Side-chain swaps in a minibinder against an OmpA family protein

The target, an OmpA family protein from an Actinomycetes bacterium, possibly a single domain of it: MSSVLIKQIKRTVRFAPLSAQLDAESTQILASAAKLVPKLATQVKVRAVGYVQPSALHGNDISLSTKRAHVVVAALRDKGIEGTYSVSGRELAAQRGAEARRVDITISFTATG

The starting minibinder, 79 residues long: MRFRILRRFRVRVDGEERDIVVYEADGLPWALVRRGGSGRVSLVVPRRWRAWAERSRPQPDEREAREFAREVIRLLEEA

This is the structural model for those sequences.
Amino acid sequence: MSSVLIKQIKRTVRFAPLSAQLDAESTQILASAAKLVPKLATQVKVRAVGYVQPSALHGNDISLSTKRAHVVVAALRDKGIEGTYSVSGRELAAQRGAEARRVDITISFTATG
Amino acid sequence: MRFRILRRFRVRVDGEERDIVVYEADGLPWALVRRGGSGRVSLVVPRRWRAWAERSRPQPDEREAREFAREVIRLLEEA
Repeated sequence: MSSVLIKQIKRTVRFAPLSAQLDAESTQILASAAKLVPKLATQVKVRAVGYVQPSALHGNDISLSTKRAHVVVAALRDKGIEGTYSVSGRELAAQRGAEARRVDITISFTATG
Repeated sequence: MRFRILRRFRVRVDGEERDIVVYEADGLPWALVRRGGSGRVSLVVPRRWRAWAERSRPQPDEREAREFAREVIRLLEEA
């Protein structure tokens, strides 16, 4: 008889203004998060939500917030996290500065005992 | 990282008009769909639709587009 555990890992990485490039700190955050996913985990889902400051650049098909999330997802895939990936891009109407230059990451998975 | 638009189209699914953008990122095709509120959400195009997604066409066949959009939207709701 086995039990099922649903686990979540949540992390945030931050970006320089107008950039979707990962720096060394962000790369280390992603590497650390990837190490917490067991090799035998199932139903692995990775959700990355990218943000930008409110701007007049509305209407671009692939926004900076979405590009940031893609860069994060690509880095996690390169670290061997297999699963279902989703990417979202958002604008932070109420926030400004560094809080708007980030990607929030949730890695969810099922582990069996 | 480079992004390339493969196609975009509108299709009606369950009474609602949906804007779908199919693009390439990180060597994979992705489908971008507006998800309620202010956000747009993308996921990897399912494997069985990859060849279809990669074909360059101004407008896809309507039945194919609807079937594709239904599957993508269902998967987004499960994610």

The site spanned a target helix, the loop before it and a neighbouring strand. Binder M1, F3, Y23, A25 and W30 gathered around target H70 on the helix, while binder S42 paired its backbone with target V87 on the strand. Salt bridges joined binder R8 to target D61 and binder D26 to target R77.

All structures and outcomes here were computed, and none was measured in an experiment. Each candidate carried one swap in the binder and was compared with the parent sequence, the best design up to that point.

Candidate 1. F3→H scored far below the parent sequence. In the binder's first strand, F3 had rested against target I62, K67 and H70; with histidine, the complex could not be placed reliably. A smaller, more polar ring probably suited this largely nonpolar contact poorly. F3 stayed.

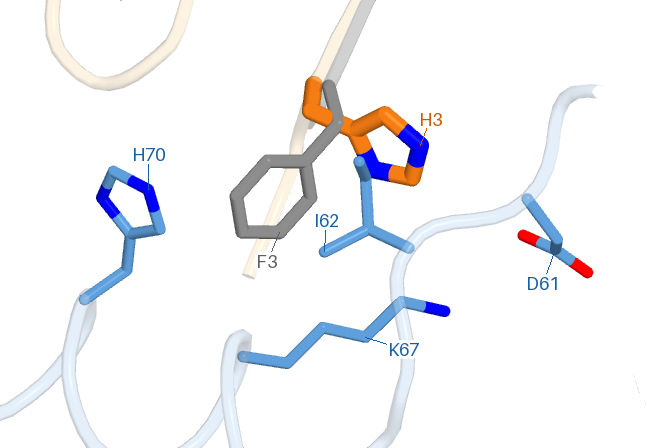
F3→H near target D61, I62, K67 and H70, with the old side chain gray, the new one orange and target residues blue. Throughout, dashed lines are the polar contacts of just the one model drawn; only those that persist from model to model count as bonds in the text.

Candidate 2. V44→L, in the fourth strand, was predicted to strengthen binding. Valine had only grazed target Y85, whereas leucine lay against Y85 and R77 and formed a backbone-to-backbone hydrogen bond with Y85. Its extra reach may have helped seat the two strands together, outweighing the loss of the salt bridge from binder D26 to target R77. L44 entered the parent sequence.

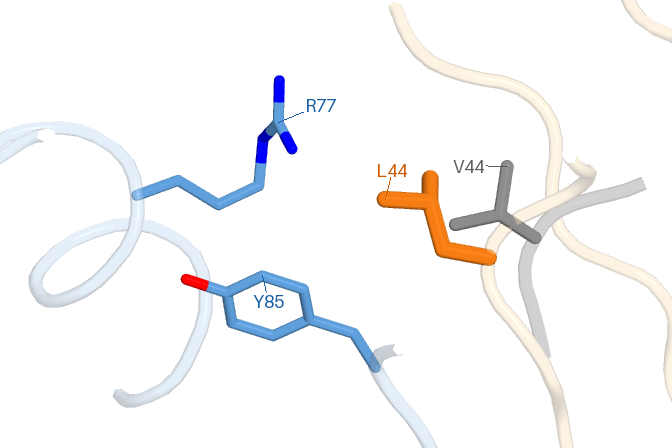
V44→L beside target R77 and Y85.

Candidate 3. With Y23→F, in the second strand, the design fell far below the parent sequence. Tyrosine had touched target I62 and H70 and hydrogen-bonded to H70. Phenylalanine still met H70 but lost the bond and the I62 contact, and binder W30 lost touch with target S86. Since only a hydroxyl was removed, that group likely anchored the ring. Y23 was kept.

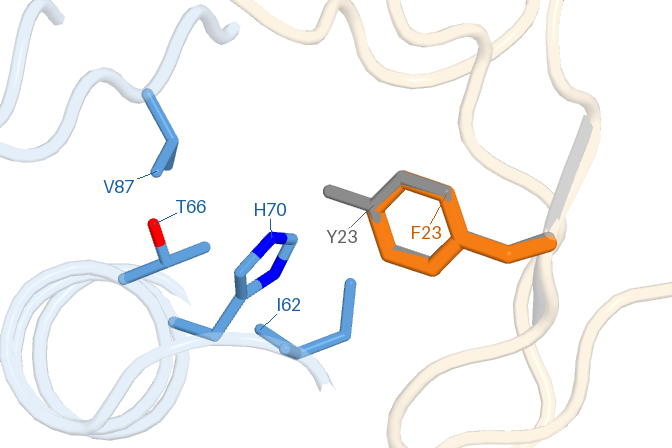
Y23→F among target I62, T66, H70 and V87.

Candidate 4. A79→M scored above the parent sequence. At the binder's C-terminus, alanine had scarcely reached target K45 and S86. Methionine settled against K45, R47, T84 and S86, its flexible chain plausibly covering strand surface that a methyl group left open. M79 was carried forward alongside L44.

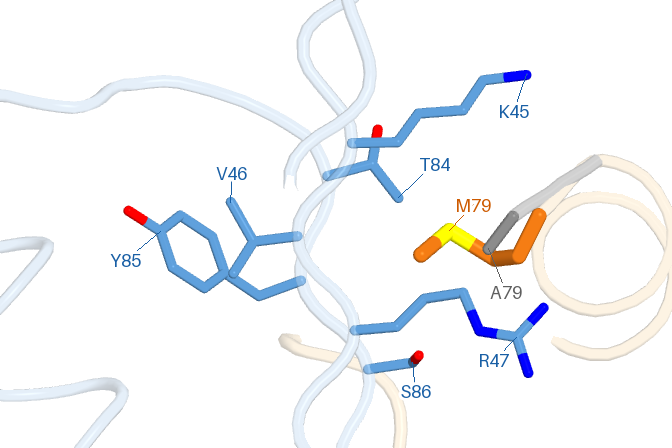
A79→M with target K45, V46, R47, T84, Y85 and S86.

Candidate 5. Y23→I was predicted to weaken binding sharply. Where tyrosine had engaged target I62 and H70, isoleucine left the model without a dependable binding arrangement. Like phenylalanine, it could not hydrogen-bond to H70 through its side chain, which suggested that nonpolar bulk alone was insufficient here. The swap was dropped.

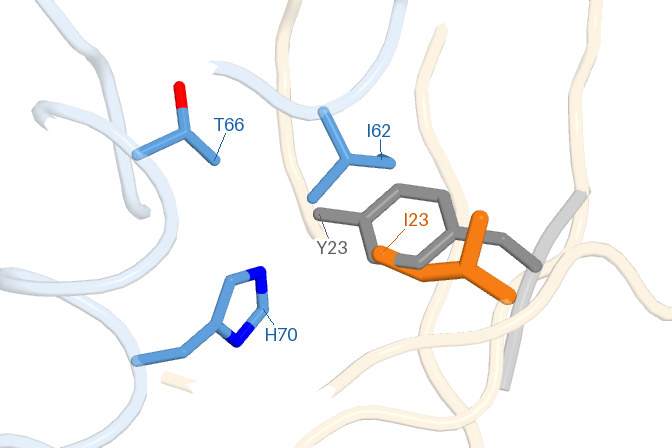
Y23→I, laid onto the earlier design's pose, near target I62, T66 and H70.

Candidate 6. E78→K, at the end of the binder's second helix, scored level with the parent sequence. Both residues made a backbone hydrogen bond to target K45. A main-chain contact can survive a reversal of side-chain charge, which may explain the indifference. E78 remained.

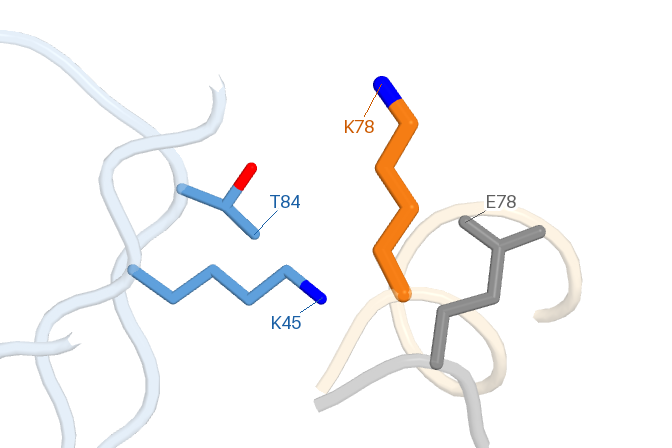
E78→K next to target K45 and T84.

Candidate 7. M79→N left predicted binding about the same. Asparagine gave up methionine's contacts with target K45 and R47, but stayed against S86 and hydrogen-bonded to both S86 and the backbone of T84. Polar bonds apparently made up for the lost packing. With no clear gain, M79 was retained.

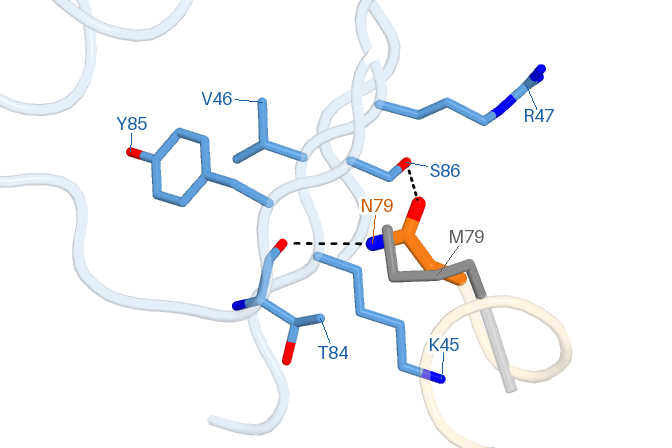
M79→N facing target K45, V46, R47, T84, Y85 and S86.

Candidate 8. R34→L, in the third strand, scored below the parent sequence. Neither residue touched the target consistently, so direct contacts did not explain the drop. Binder Y23 lost its contact with target I62, hinting at an indirect effect. The arginine stayed.

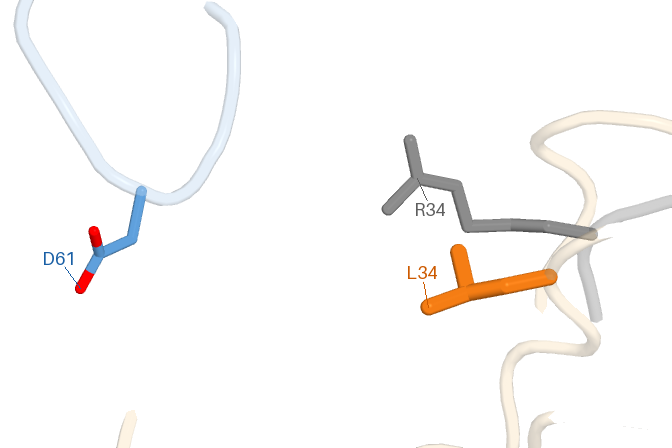
R34→L shown with target D61.

Candidate 9. E78→Y made no real difference to predicted binding. Tyrosine kept the backbone hydrogen bond to target K45 and also leaned on K45 and T84. As with lysine, the side chain seemed to matter little, even though this one added contact. It was not adopted.

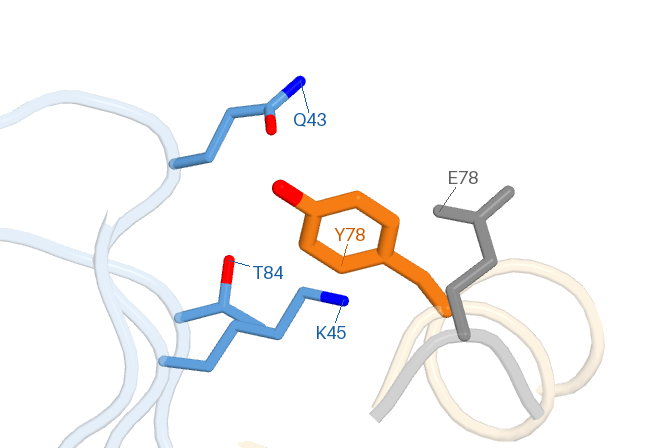
E78→Y near target Q43, K45 and T84.

Candidate 10. After V41→T, in the fourth strand, the design was on a par with the parent sequence. Valine had only skimmed target S86, V87 and S88. The similarly shaped threonine hydrogen-bonded to S88, and binder D26 gained contact with target A74. The new bond may merely have replaced one with water. V41 was kept.

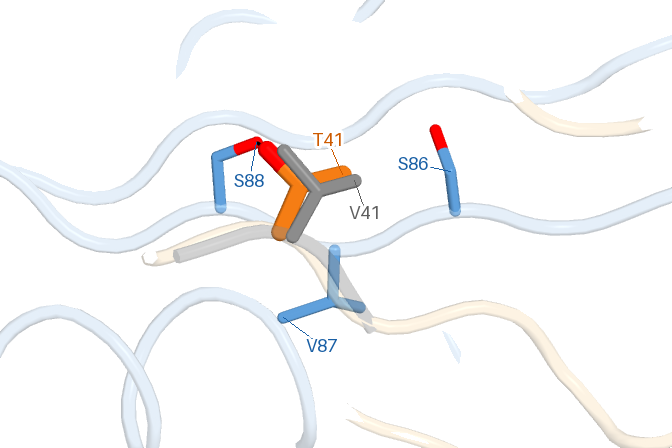
V41→T alongside target S86, V87 and S88.

Candidate 11. M79→Y was predicted to weaken binding. Tyrosine preserved contact with target K45, T84 and S86 and hydrogen-bonded to the backbone of Y85, but no longer reached R47. Asparagine had also lacked the R47 contact without penalty, so the large, rigid ring was perhaps the difficulty. Methionine stayed.

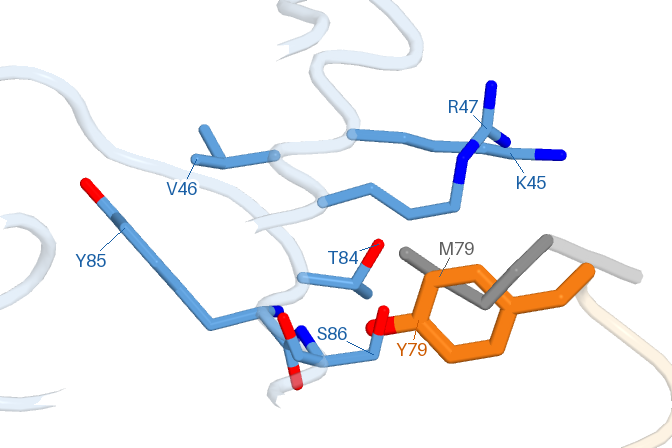
M79→Y against target K45, V46, R47, T84, Y85 and S86.

Candidate 12. L43→F, in the fourth strand, roughly tied with the parent sequence. Leucine had brushed target Y85 and S86; phenylalanine pressed on S86, while binder M79 lost its contacts with target K45, R47 and T84. The two side chains may have competed for the same stretch of surface. L43 remained.

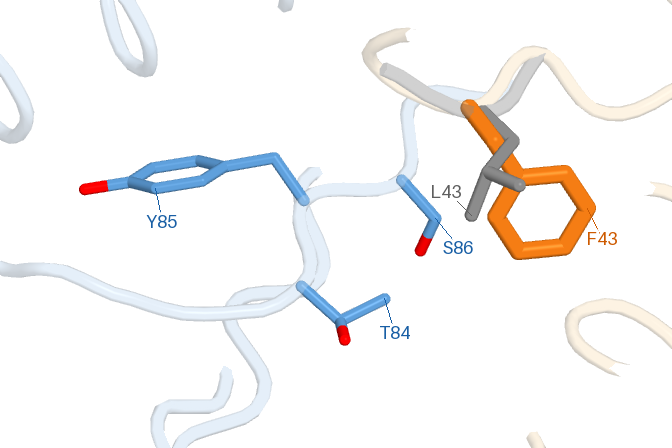
L43→F beside target T84, Y85 and S86.

Candidate 13. Predicted binding held steady with L28→Y, in the third strand. Leucine and tyrosine each rested on target R77. Either an aliphatic chain or a ring can lie along an arginine, and the ring evidently added little. The parent sequence kept L28.

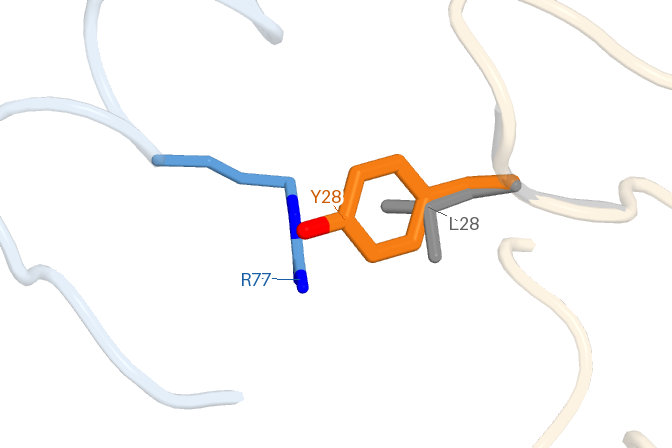
L28→Y next to target R77.

Candidate 14. L44→M scored neither above nor below the parent sequence. Methionine preserved leucine's packing and backbone hydrogen bond with target Y85, and also touched R77, which leucine no longer did in the current parent sequence. Both outreach valine, consistent with this position needing nonpolar length. L44 stayed.

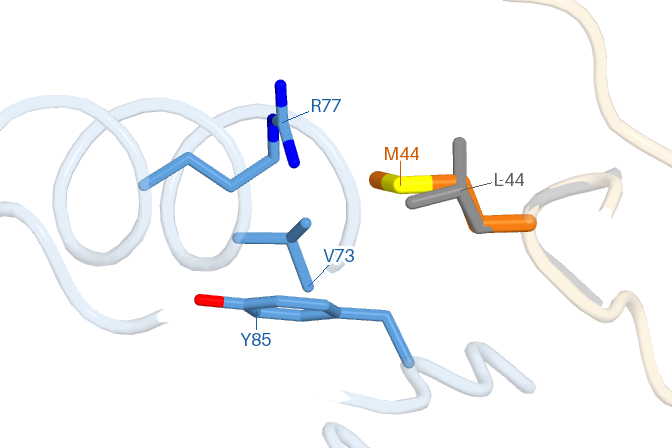
L44→M among target V73, R77 and Y85.

Candidate 15. L43→I brought no appreciable change in predicted binding. Leucine had made glancing contact with target Y85 and S86, and isoleucine was just as marginal against these and T84. Moving the branch point of so loosely engaged a side chain probably altered little. It was not carried forward.

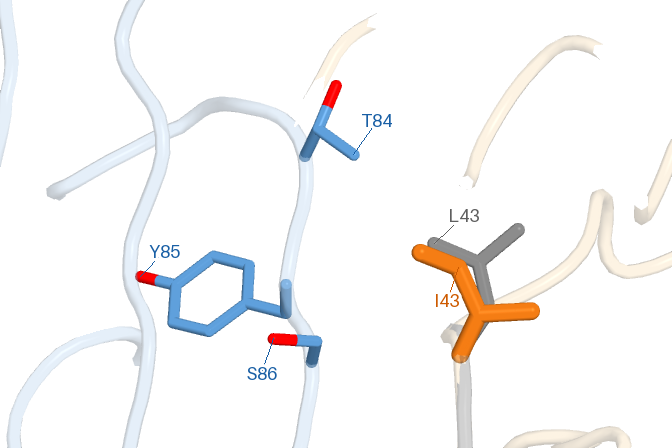
L43→I near target T84, Y85 and S86.

Candidate 16. A25→K, in the second strand, dropped the design below the parent sequence. Lysine touched target H70 as alanine had, but binder M1 lost target V71, and binder F3 lost target K67 and H70. The long, charged chain seemed to crowd its neighbours off the helix. A25 was retained.

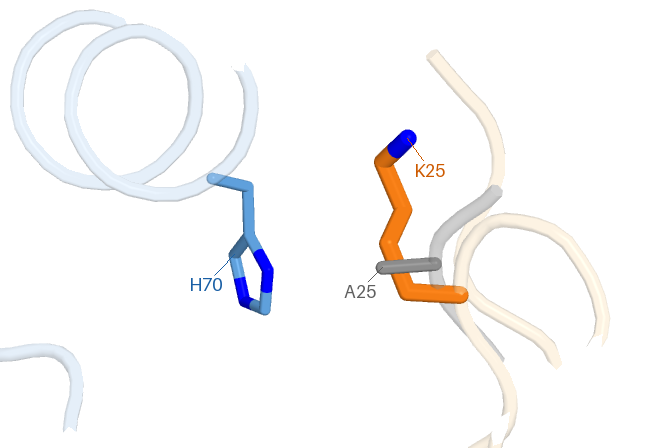
A25→K beside target H70.

Candidate 17. R40→K, in the loop before the fourth strand, matched the parent sequence. Arginine had hardly met target S88, and lysine only skirted V87, S88 and G89. Exchanging one positive residue for another at the rim had little to disturb. R40 remained.

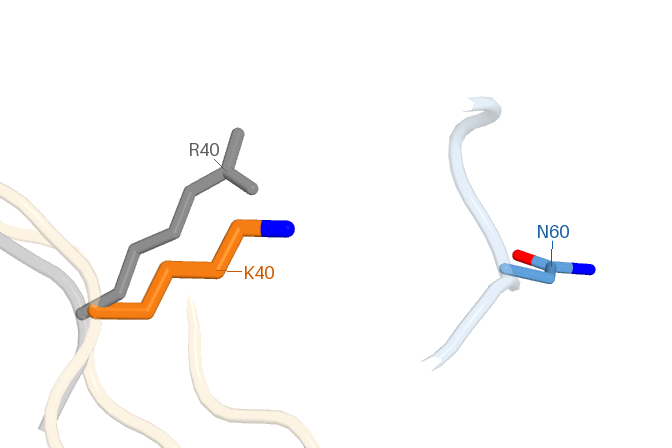
R40→K shown with target N60.

Candidate 18. With S42→A, in the fourth strand, predicted binding was essentially unchanged. The backbone-to-backbone hydrogen bond with target V87 persisted. Strand pairing uses main-chain atoms, so the serine hydroxyl appeared dispensable. The swap was not adopted.

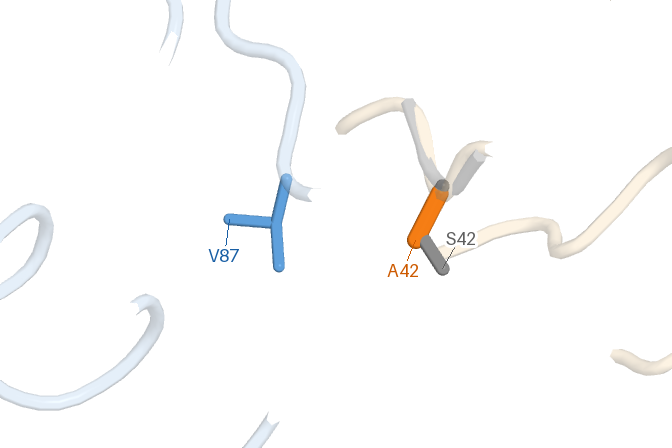
S42→A opposite target V87.

Candidate 19. R40→P scored about the same as the parent sequence. Proline, like arginine, made only faint contact with target S88. Together with the lysine result, this suggested that the loop position needed neither charge nor a long side chain. R40 was left in place.

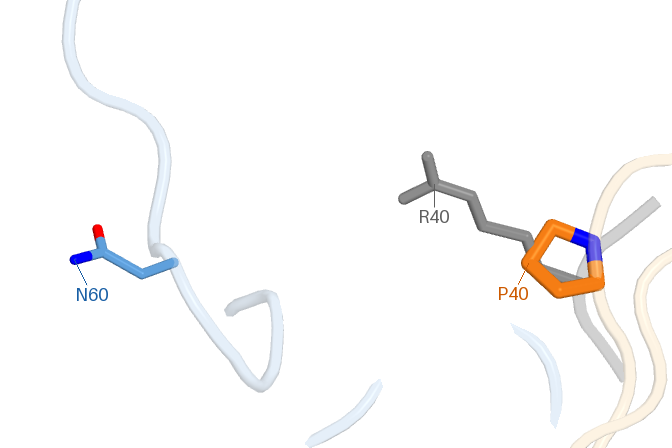
R40→P shown with target N60.

The best design overall carried V44→L and A79→M, scored far above the starting minibinder and had a confidently predicted interface.

Its sequence: MRFRILRRFRVRVDGEERDIVVYEADGLPWALVRRGGSGRVSLLVPRRWRAWAERSRPQPDEREAREFAREVIRLLEEM

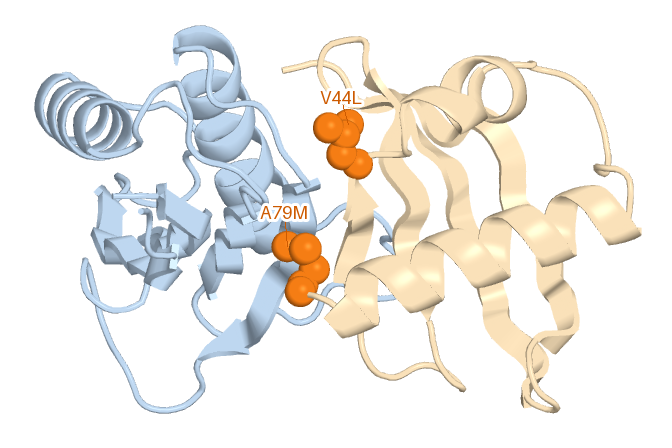
The whole final complex, with the target pale blue, the binder pale orange and the side chains that differ from the start as orange spheres.

For this target, the predictions favored a close-fitting cluster around target H70 and I62: a nonpolar ring at binder position 3, a tyrosine able to hydrogen-bond to H70 at 23, and a small residue at 25. Binder M1, W30 and the salt bridge from R8 to target D61 also contributed contacts, although none was tested by a swap.

Along the target's strand, the predictions favored backbone pairing of binder positions 42 and 44 with target V87 and Y85. Position 44 preferred a nonpolar chain longer than valine, either leucine or methionine. Position 79 did best with a medium-sized side chain reaching target T84 and S86, through methionine's packing or asparagine's hydrogen bonds. Binder positions 28, 40, 41, 42, 43 and 78 tolerated the swaps tried, but extra contacts there brought no predicted gain.

The predictions argued against histidine at binder position 3, losing the tyrosine hydroxyl at 23, lysine at 25, tyrosine at 79, and leucine in place of R34, even though that arginine made no lasting contact with the target.